Shaping an antibody against RsfS

The surface covered here on RsfS, a ribosomal silencing factor from Verrucomicrobiota, is mostly helical. It joins a stretch near the start of the chain to another from the middle, mixing charged side chains with a few greasy ones. All structures and binding outcomes below come from computer prediction, with nothing measured at the bench.

The target: MEPEELAKSCAQFASDKKAEGIVVLDMREISTFTDFFVICSGTSEPHLKAIAGEIESRLRVDHGVRPAAVDGFPASQWIVLDYMQVIVHVFHQERRDFYSLEDLWSDAPRLPLAL

The starting antibody Fv: VH: EVQLVQSGPELKKPGASVKVSCKASGYISTDENINWVRQAPGQGLEWMGWIDADTGETTYADDFKGRFVFSLDTSVSTAYLQISSLKAEDTAVYYCERYSLDSNWGQGTLVTVSS VL: DIQVTQSPSSLSASVGDRVTITCITSTDILKFLNWYQQKPGKVPKLLISGASKLQPGVPSRFSGSGSGTDFTLTISSLQPEDVATYYCLQTFKSEKTFGQGTKVEIK

This is the structural model for those sequences.
């Protein structure tokens, strides 16, 4: 699965579980360890788990795609799915501004999404 | 492998209700969804919606909002479809599908609504 | 709402023929399209997920291709046991949509 398709899929599946504030940052010109960030928010720890679970399940079942790492911090209100060329960040909405990933990477272009 | 066994055929009059059951032979994993699919006699498949096995959250296709209610009883590993105020056009085979690891279908339940 | 249009609605072919069924969607769904087979009097069976991933136990004469809006199911050499109605399902949006089906018969 191409990295851009993977990133758009993650965004759609997050949207299917009613994630909020979904953005995809194009990191390819920023010269780091990944091609795309997918950033979204949930309203509760069970909601964060549902968002991450939908992404994992849909990619596994439909495409055989699994993350290289999952850092599950539902109690810390932040989950990371590391698909290597795509990194998914699921934040509790109250923590998203605190971590400010969009501000740290404000130079990254945003992919247009049709959610 | 999990098998889905549905309740037997139902013959109902217009205005009645019916509850179709869909029992898994093992436990239903918390990261699985149970989909419901309708097939009217001689017609194609219609996706009705699904229920999240972890949260009990439901999604209904637009045509199935209102009289159709999905539910889940995890203590007996059984999903339910309840149809109220039955109409003649509700005559169909109703399938449950477990879609998370692979696709497993119940055998279908014929619901016949006639006066 | 994503519209899914299958063609043809029916076809008749000889044993050994190459059969092609298409699904066209109203919007880009990437590769989130499944193909199902329903033999007469049987429950549906998933053949292909993610546009092209052949399910375990499905014969290798079945293949899927496409991305975006145009998708194809191919049976490279039609066999008598392939008589069925075939359905595509878009799985990209939360409200999923079946195509209307393609009935395949042997002449």
């Amino acid at each position: 699965m191409e990295p851009e398709e993977l990133a758009k899929s993650c965004a759609q599946f997050a949207s299917d579980k009613k994630a909020e504030g979904i953005v995809v940052l194009d990191m390819r010109e920023i010269s780091t360890f990944t091609d795309f960030f997918v950033i979204c928010s949930g309203t509760s720890e069970p909601h964060l788990k549902a968002i991450a679970g939908e992404i994992e399940s849909r990619l596994r079942v439909d495409h055989g795609v699994r993350p290289a790492a999952v850092d599950g911090f539902p109690a810390s209100q932040w989950i990371v799915l590391d698909y290597m060329q795509v990194i998914v960040h699921v934040f509790h909405q109250e923590r998203r501004d605190f971590y400010s990933l969009e501000d740290l990477w404000s130079d990254a272009p945003r992919l247009p999404l049709a959610l | 492998e999990v098998q889905l066994v549905q309740s037997g055929p139902e013959l109902k009059k217009p205005g009645a209700s019916v509850k179709v059951s869909c029992k898994a032979s093992g436990y239903i994993s918390t990261d699985e969804n149970i989909n419901w699919v309708r097939q009217a006699p001689g017609q194609g498949l219609e996706w009705m919606g699904w229920i999240d096995a972890d949260t009990g959250e439901t999604t209904y296709a637009d045509d199935f909002k209102g009289r159709f209610v999905f539910s889940l009883d995890t203590s007996v590993s059984t999903a339910y479809l309840q149809i109220s105020s039955l109409k003649a056009e509700d005559t169909a085979v109703y399938y449950c599908e477990r879609y998370s690891l692979d696709s497993n279908w119940g055998q279908g339940t014929l619901v016949t609504v006639s006066s | 709402d994503i519209q899914v249009t299958q063609s043809p609605s029916s076809l008749s072919a000889s044993v050994g023929d190459r059969v092609t069924i298409t699904c066209i969607t109203s919007t880009d769904i990437l590769k989130f399209l499944n193909w199902y087979q329903q033999k007469p009097g049987k429950v549906p069976k998933l053949l292909i997920s993610g546009a092209s991933k052949l399910q375990p136990g499905v014969p290798s004469r079945f293949s899927g291709s496409g991305s975006g809006t145009d998708f194809t199911l191919t049976i490279s050499s039609l066999q008598p046991e392939d008589v069925a109605t075939y359905y595509c399902l878009q799985t990209f949006k939360s409200e999923k949509t079946f195509g209307q089906g393609t009935k395949v018969e042997i002449k």

Numbering runs sequentially along each chain. Antibody residues are marked heavy or light, and all others belong to the target. Each candidate is built on the working design, the best so far, and compared with it. The starting Fv has no reliable pose, so its contacts are unknown.

The first candidate is light F92→H, in CDR-L3. Under this mutation, predicted binding is worse. The more polar ring leaves the pose uncertain, with no contacts to explain the drop.

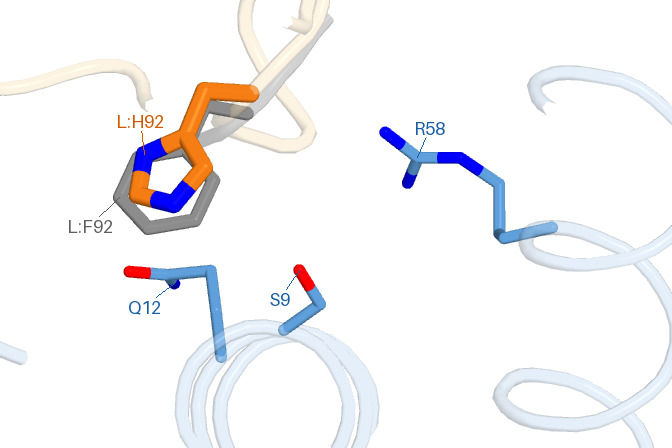
Light F92→H with target S9, Q12 and R58; in close-ups the old side chain is gray, the new one orange and target residues blue. These views use one predicted model apiece and draw its polar contacts as dashes; a bond that most other predictions lack is treated as absent in the text.

Next, light L30→W puts a bulky aromatic into CDR-L1. The predicted call is reduced binding. The antibody still finds no dependable placement.

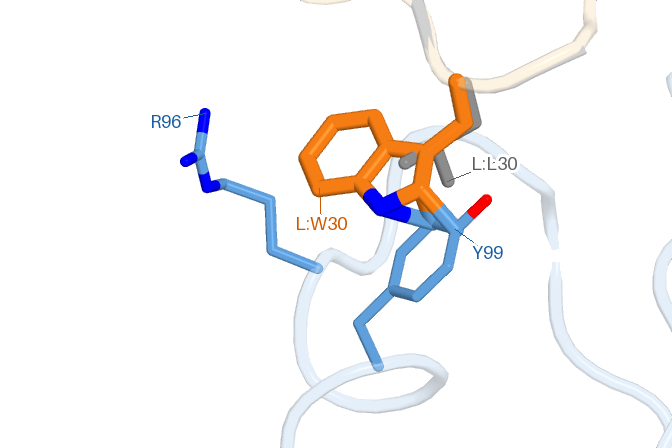
Light L30→W with target R96 and Y99, the old binder overlaid on the new pose.

Light G50→L adds a branched side chain to CDR-L2 where there is none. Predicted affinity comes out lower, and the pose remains unresolved.

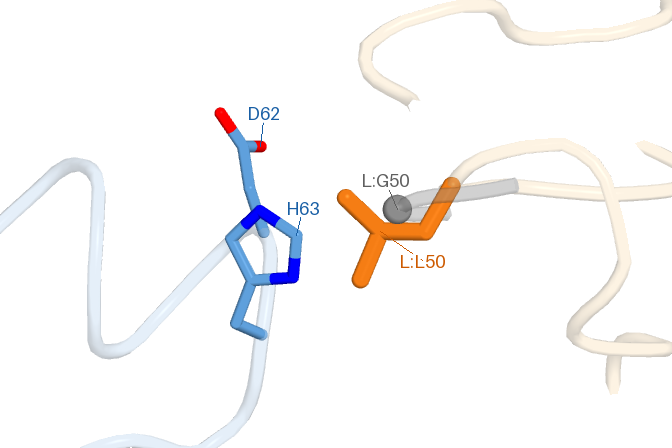
Light G50→L with target D62 and H63.

Light G50→M tries a more flexible side chain there. This variant is also modelled as a worse binder, again without a firm pose. Both results could reflect a need for glycine's small size or backbone freedom.

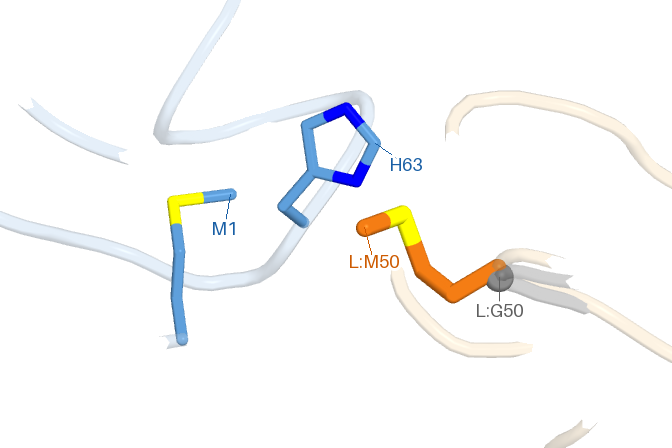
Light G50→M with target M1 and H63, the old binder overlaid on the new pose.

Heavy S100→G removes a small polar side chain from CDR-H3. Here, predicted binding gets worse. There is no trustworthy interface from which to read a cause.

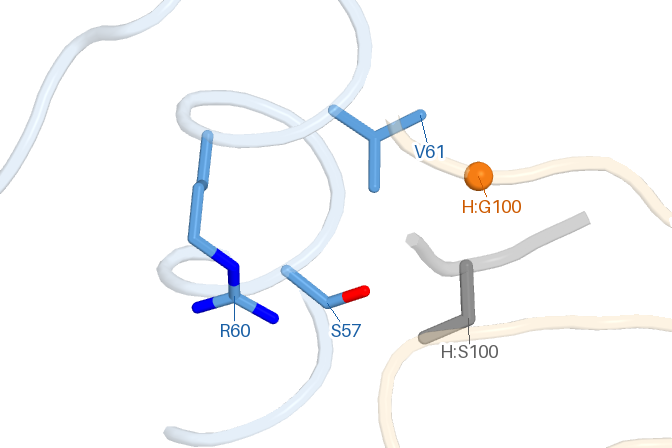
Heavy S100→G with target S57, R60 and V61.

Light F32→V trades a CDR-L1 ring for a short, branched side chain. With it, computed binding is worse and the placement stays uncertain. The starting sequence remains the working design.

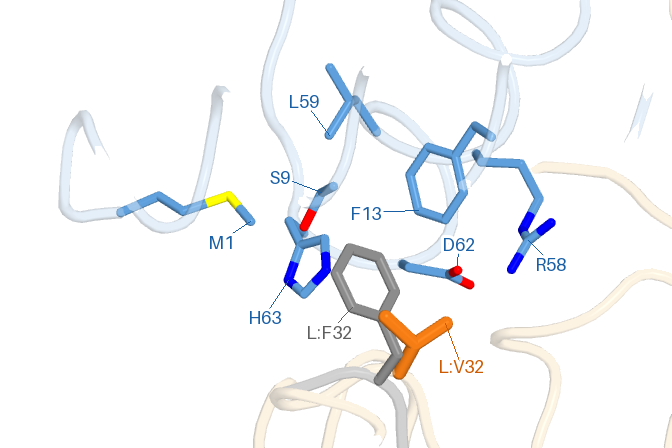
Light F32→V with target M1, S9, F13, R58, L59, D62 and H63.

Light F32→W enlarges that ring instead. The prediction is enhanced binding, and this becomes the working design. A credible pose appears, with the tryptophan hydrogen bonding to S9 and resting against S9, F13, R58, L59, D62 and H63. Its broad ring can bridge both helical stretches while offering a hydrogen bond donor, which may explain why it outdoes phenylalanine while valine falls short.

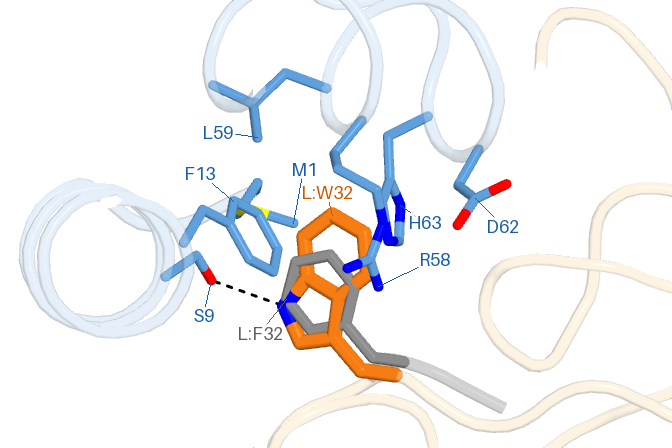
Light F32→W with target M1, S9, F13, R58, L59, D62 and H63.

Heavy N33→S shortens a CDR-H1 residue that only grazes K17 and target E54. Predicted affinity is higher, so the serine is kept. The pose shifts: heavy S33 and heavy W50 settle against V61, the heavy T30 backbone hydrogen bonds to R60, and heavy D31 forms a salt bridge with R66. In exchange, heavy D52 loses its salt bridge to K17, heavy Y99 its hydrogen bond to D62, and light W32 its packing on R58. A smaller side chain probably lets the heavy chain seat itself around V61.

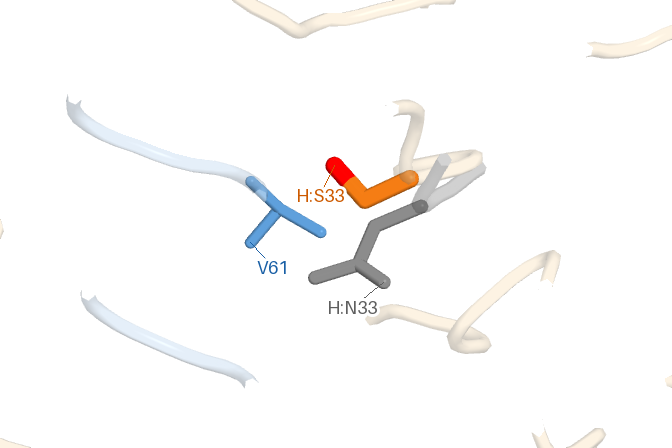
Heavy N33→S with target V61, the old binder overlaid on the new pose.

Heavy S33→A takes the hydroxyl off that residue beside V61. The variant is expected to bind about as well as the working design, which keeps serine. Alanine touches V61 too, suggesting that small size matters more than the hydroxyl.

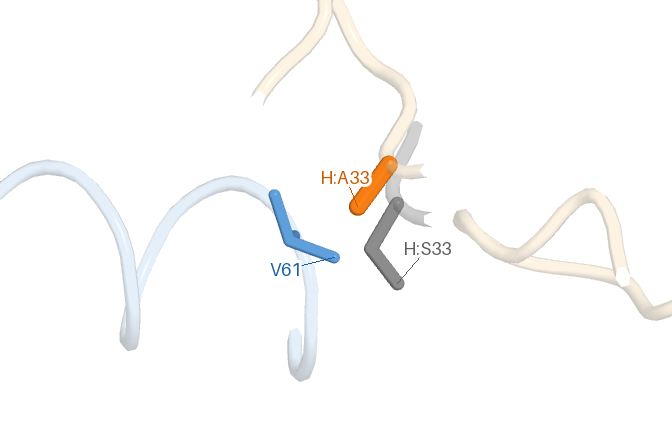
Heavy S33→A with target V61.

Heavy D52→Q neutralizes a CDR-H2 residue that hydrogen bonds to S57 and forms a salt bridge with R60. Predicted binding stays about where it is, and the aspartate remains. Glutamine holds on to S57 but gives up the salt bridge, while heavy D31 pairs with R60, perhaps compensating. Elsewhere, heavy W50 moves from V61 to R58, and the links from heavy T30 to R60 and light K96 to D62 disappear.

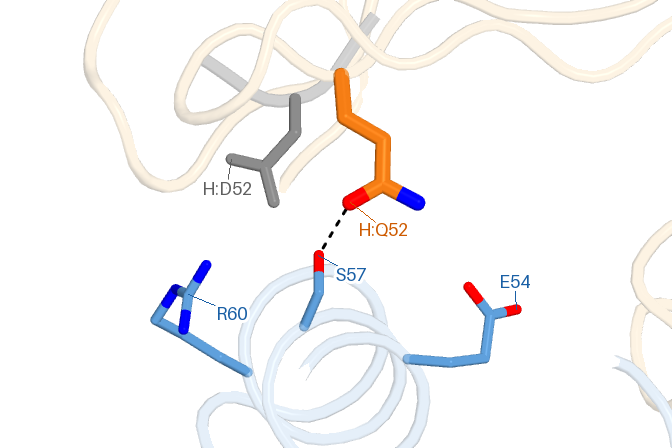
Heavy D52→Q with target E54, S57 and R60.

Heavy E32→L replaces a CDR-H1 acid that just brushes V61. Under this mutation, modelled binding is worse, so it is dropped. The leucine finds no lasting contact. Light K31 gains a salt bridge to E5 and light F92 reaches F13, but the hydrogen bonds from heavy T30 to R60 and heavy D52 to S57 go, as does heavy L101's packing on H63. The glutamate may help position the heavy loops despite touching so little itself.

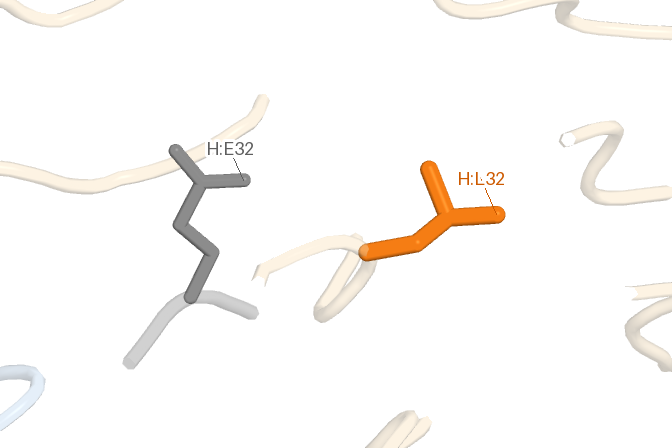
Heavy E32→L, with the old binder overlaid on the new pose and no target residue near enough to draw.

Heavy D54→E lengthens a CDR-H2 acid that hardly reaches R60. The predicted call is stronger binding, and the mutation joins the working design. Glutamate lies against R60 and forms salt bridges with both R60 and R66, while heavy W50 adds contact with R58. The charge is unchanged, so the extra reach likely makes the difference.

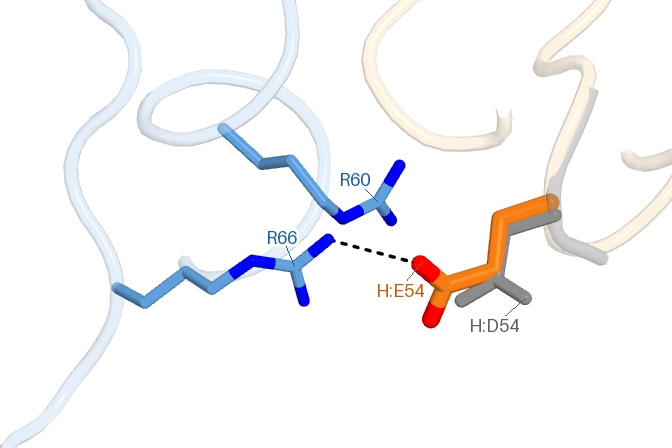
Heavy D54→E with target R60 and R66.

The next candidate combines heavy S100→G, heavy L101→G and light F92→V. Beforehand, heavy S100 skims V61 and D62, heavy L101 leans on H63, and light F92 sits against S9 and Q12 with a backbone hydrogen bond to R58. Predicted affinity is higher, and all three carry forward. The glycines only graze V61, and the valine keeps Q12 and the backbone bond. Light K31 gains a salt bridge to E5, while light L30 stops packing on E5 and light W32 on S9 and F13. Less bulk may ease the fit, but the contacts give no clear explanation and no single mutation can take credit. Heavy S100→G fares worse alone in the starting sequence, so context appears to matter.

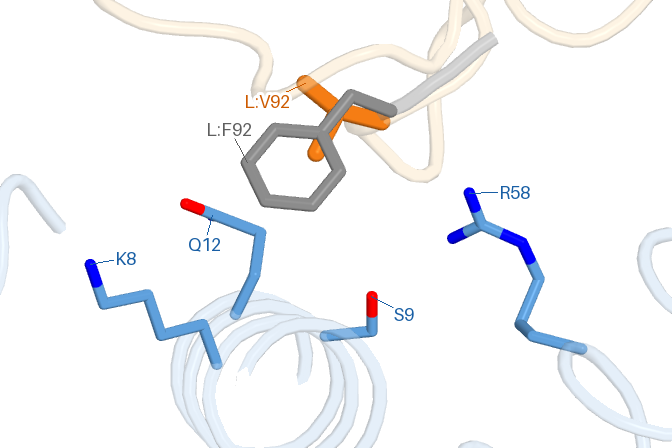
Light F92→V with target K8, S9, Q12 and R58.

Heavy T30→K, light K31→N and light K93→F come together. Heavy T30 has its backbone bond to R60, light K31 pairs with E5, and light K93 lies along Q12 with a backbone bond to R58. The variant is predicted to be a far worse binder and is set aside. No reliable pose survives. A new lysine near the target's arginines and the loss of E5's charged partner are plausible causes, though the three effects cannot be separated.

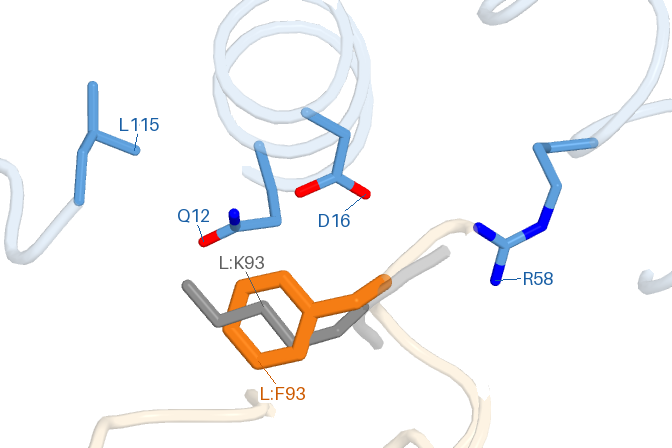
Light K93→F with target Q12, D16, R58 and L115.

Another candidate pairs light L30→I with light S94→A. The leucine touches K8, and the serine rests on D16 and hydrogen bonds to it through the backbone. Predicted binding gets better, and both mutations are kept. Isoleucine spreads across E5, K8 and S9, while alanine preserves the D16 contacts, which need no hydroxyl. Broader packing on the helix may be the reason, though neither mutation is tested alone.

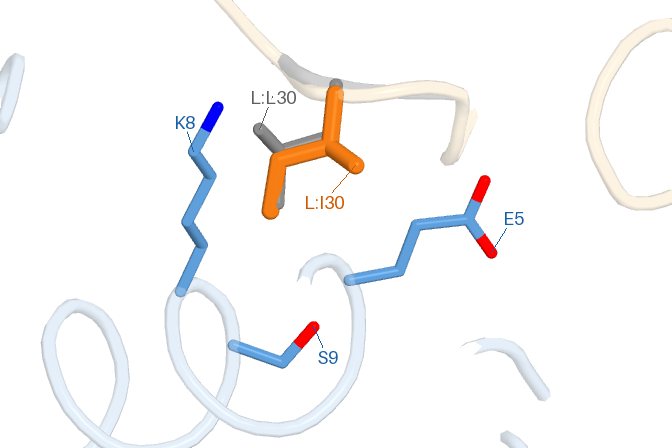
Light L30→I with target E5, K8 and S9.

Heavy T30→V, light V92→R and light A94→V also arrive as a set. Heavy T30 hydrogen bonds to R66 and, by its backbone, to R60. Light V92 and light A94 sit against Q12 and D16 respectively, with backbone bonds to R58 and D16. Under these mutations, computed binding is far worse, and the working design stands. The pose becomes uncertain again. Losing the threonine hydroxyl, placing an arginine near R58 or crowding D16 could each contribute.

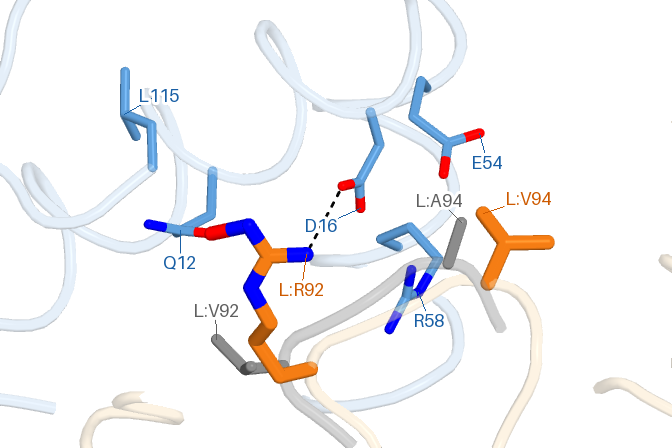
Light V92→R and light A94→V with target Q12, D16, E54, R58 and L115.

The best design overall carries heavy N33→S, D54→E, S100→G and L101→G, plus light L30→I, F32→W, F92→V and S94→A. It has a confidently modelled interface and is predicted to bind far better than the start.

Its sequence: VH: EVQLVQSGPELKKPGASVKVSCKASGYISTDESINWVRQAPGQGLEWMGWIDAETGETTYADDFKGRFVFSLDTSVSTAYLQISSLKAEDTAVYYCERYGGDSNWGQGTLVTVSS VL: DIQVTQSPSSLSASVGDRVTITCITSTDIIKWLNWYQQKPGKVPKLLISGASKLQPGVPSRFSGSGSGTDFTLTISSLQPEDVATYYCLQTVKAEKTFGQGTKVEIK

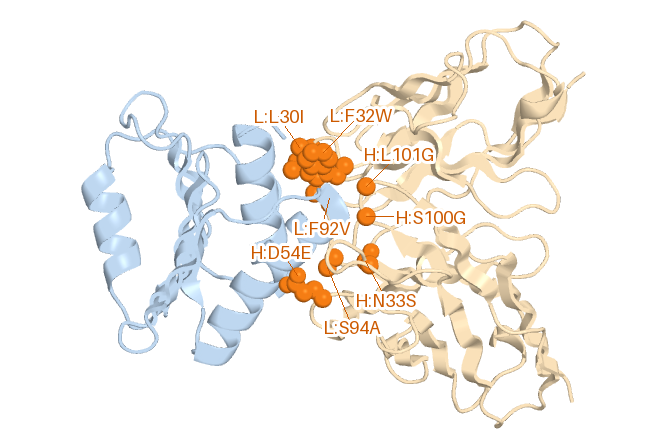
The final complex, with the target pale blue, the binder pale orange and side chains that differ from the start as orange spheres.

On the light chain, the predictions favor tryptophan at 32, hydrogen bonding to S9 and finally packing on M1, E5 and H63. Beside it, light I30 and light K31 cover the first helix. CDR-L3 works largely through its backbone, with light 91 to 93 bonding to R58 and a small residue at light 94 bonding to D16. Light K93 also hydrogen bonds to Q12, and light K96 supplies a positive partner for D62.

On the heavy chain, they favor acids facing R60 and R66, especially a long-reaching glutamate at 54, supported by heavy D31 and the hydrogen bonds of heavy T30. Heavy 52 can be aspartate or glutamine, both reaching S57. V61 suits a small residue at heavy 33, with heavy W50 alongside and heavy Y99 against D62.

The predictions argue against leucine at heavy 32 and, on the weaker evidence of uncertain poses, against valine at light 32, tryptophan at light 30, histidine at light 92 and large side chains at light 50. Combinations that bring positive charge near the target's arginines and add bulk to CDR-L3 fare particularly badly in the models, although the individual culprits remain unknown.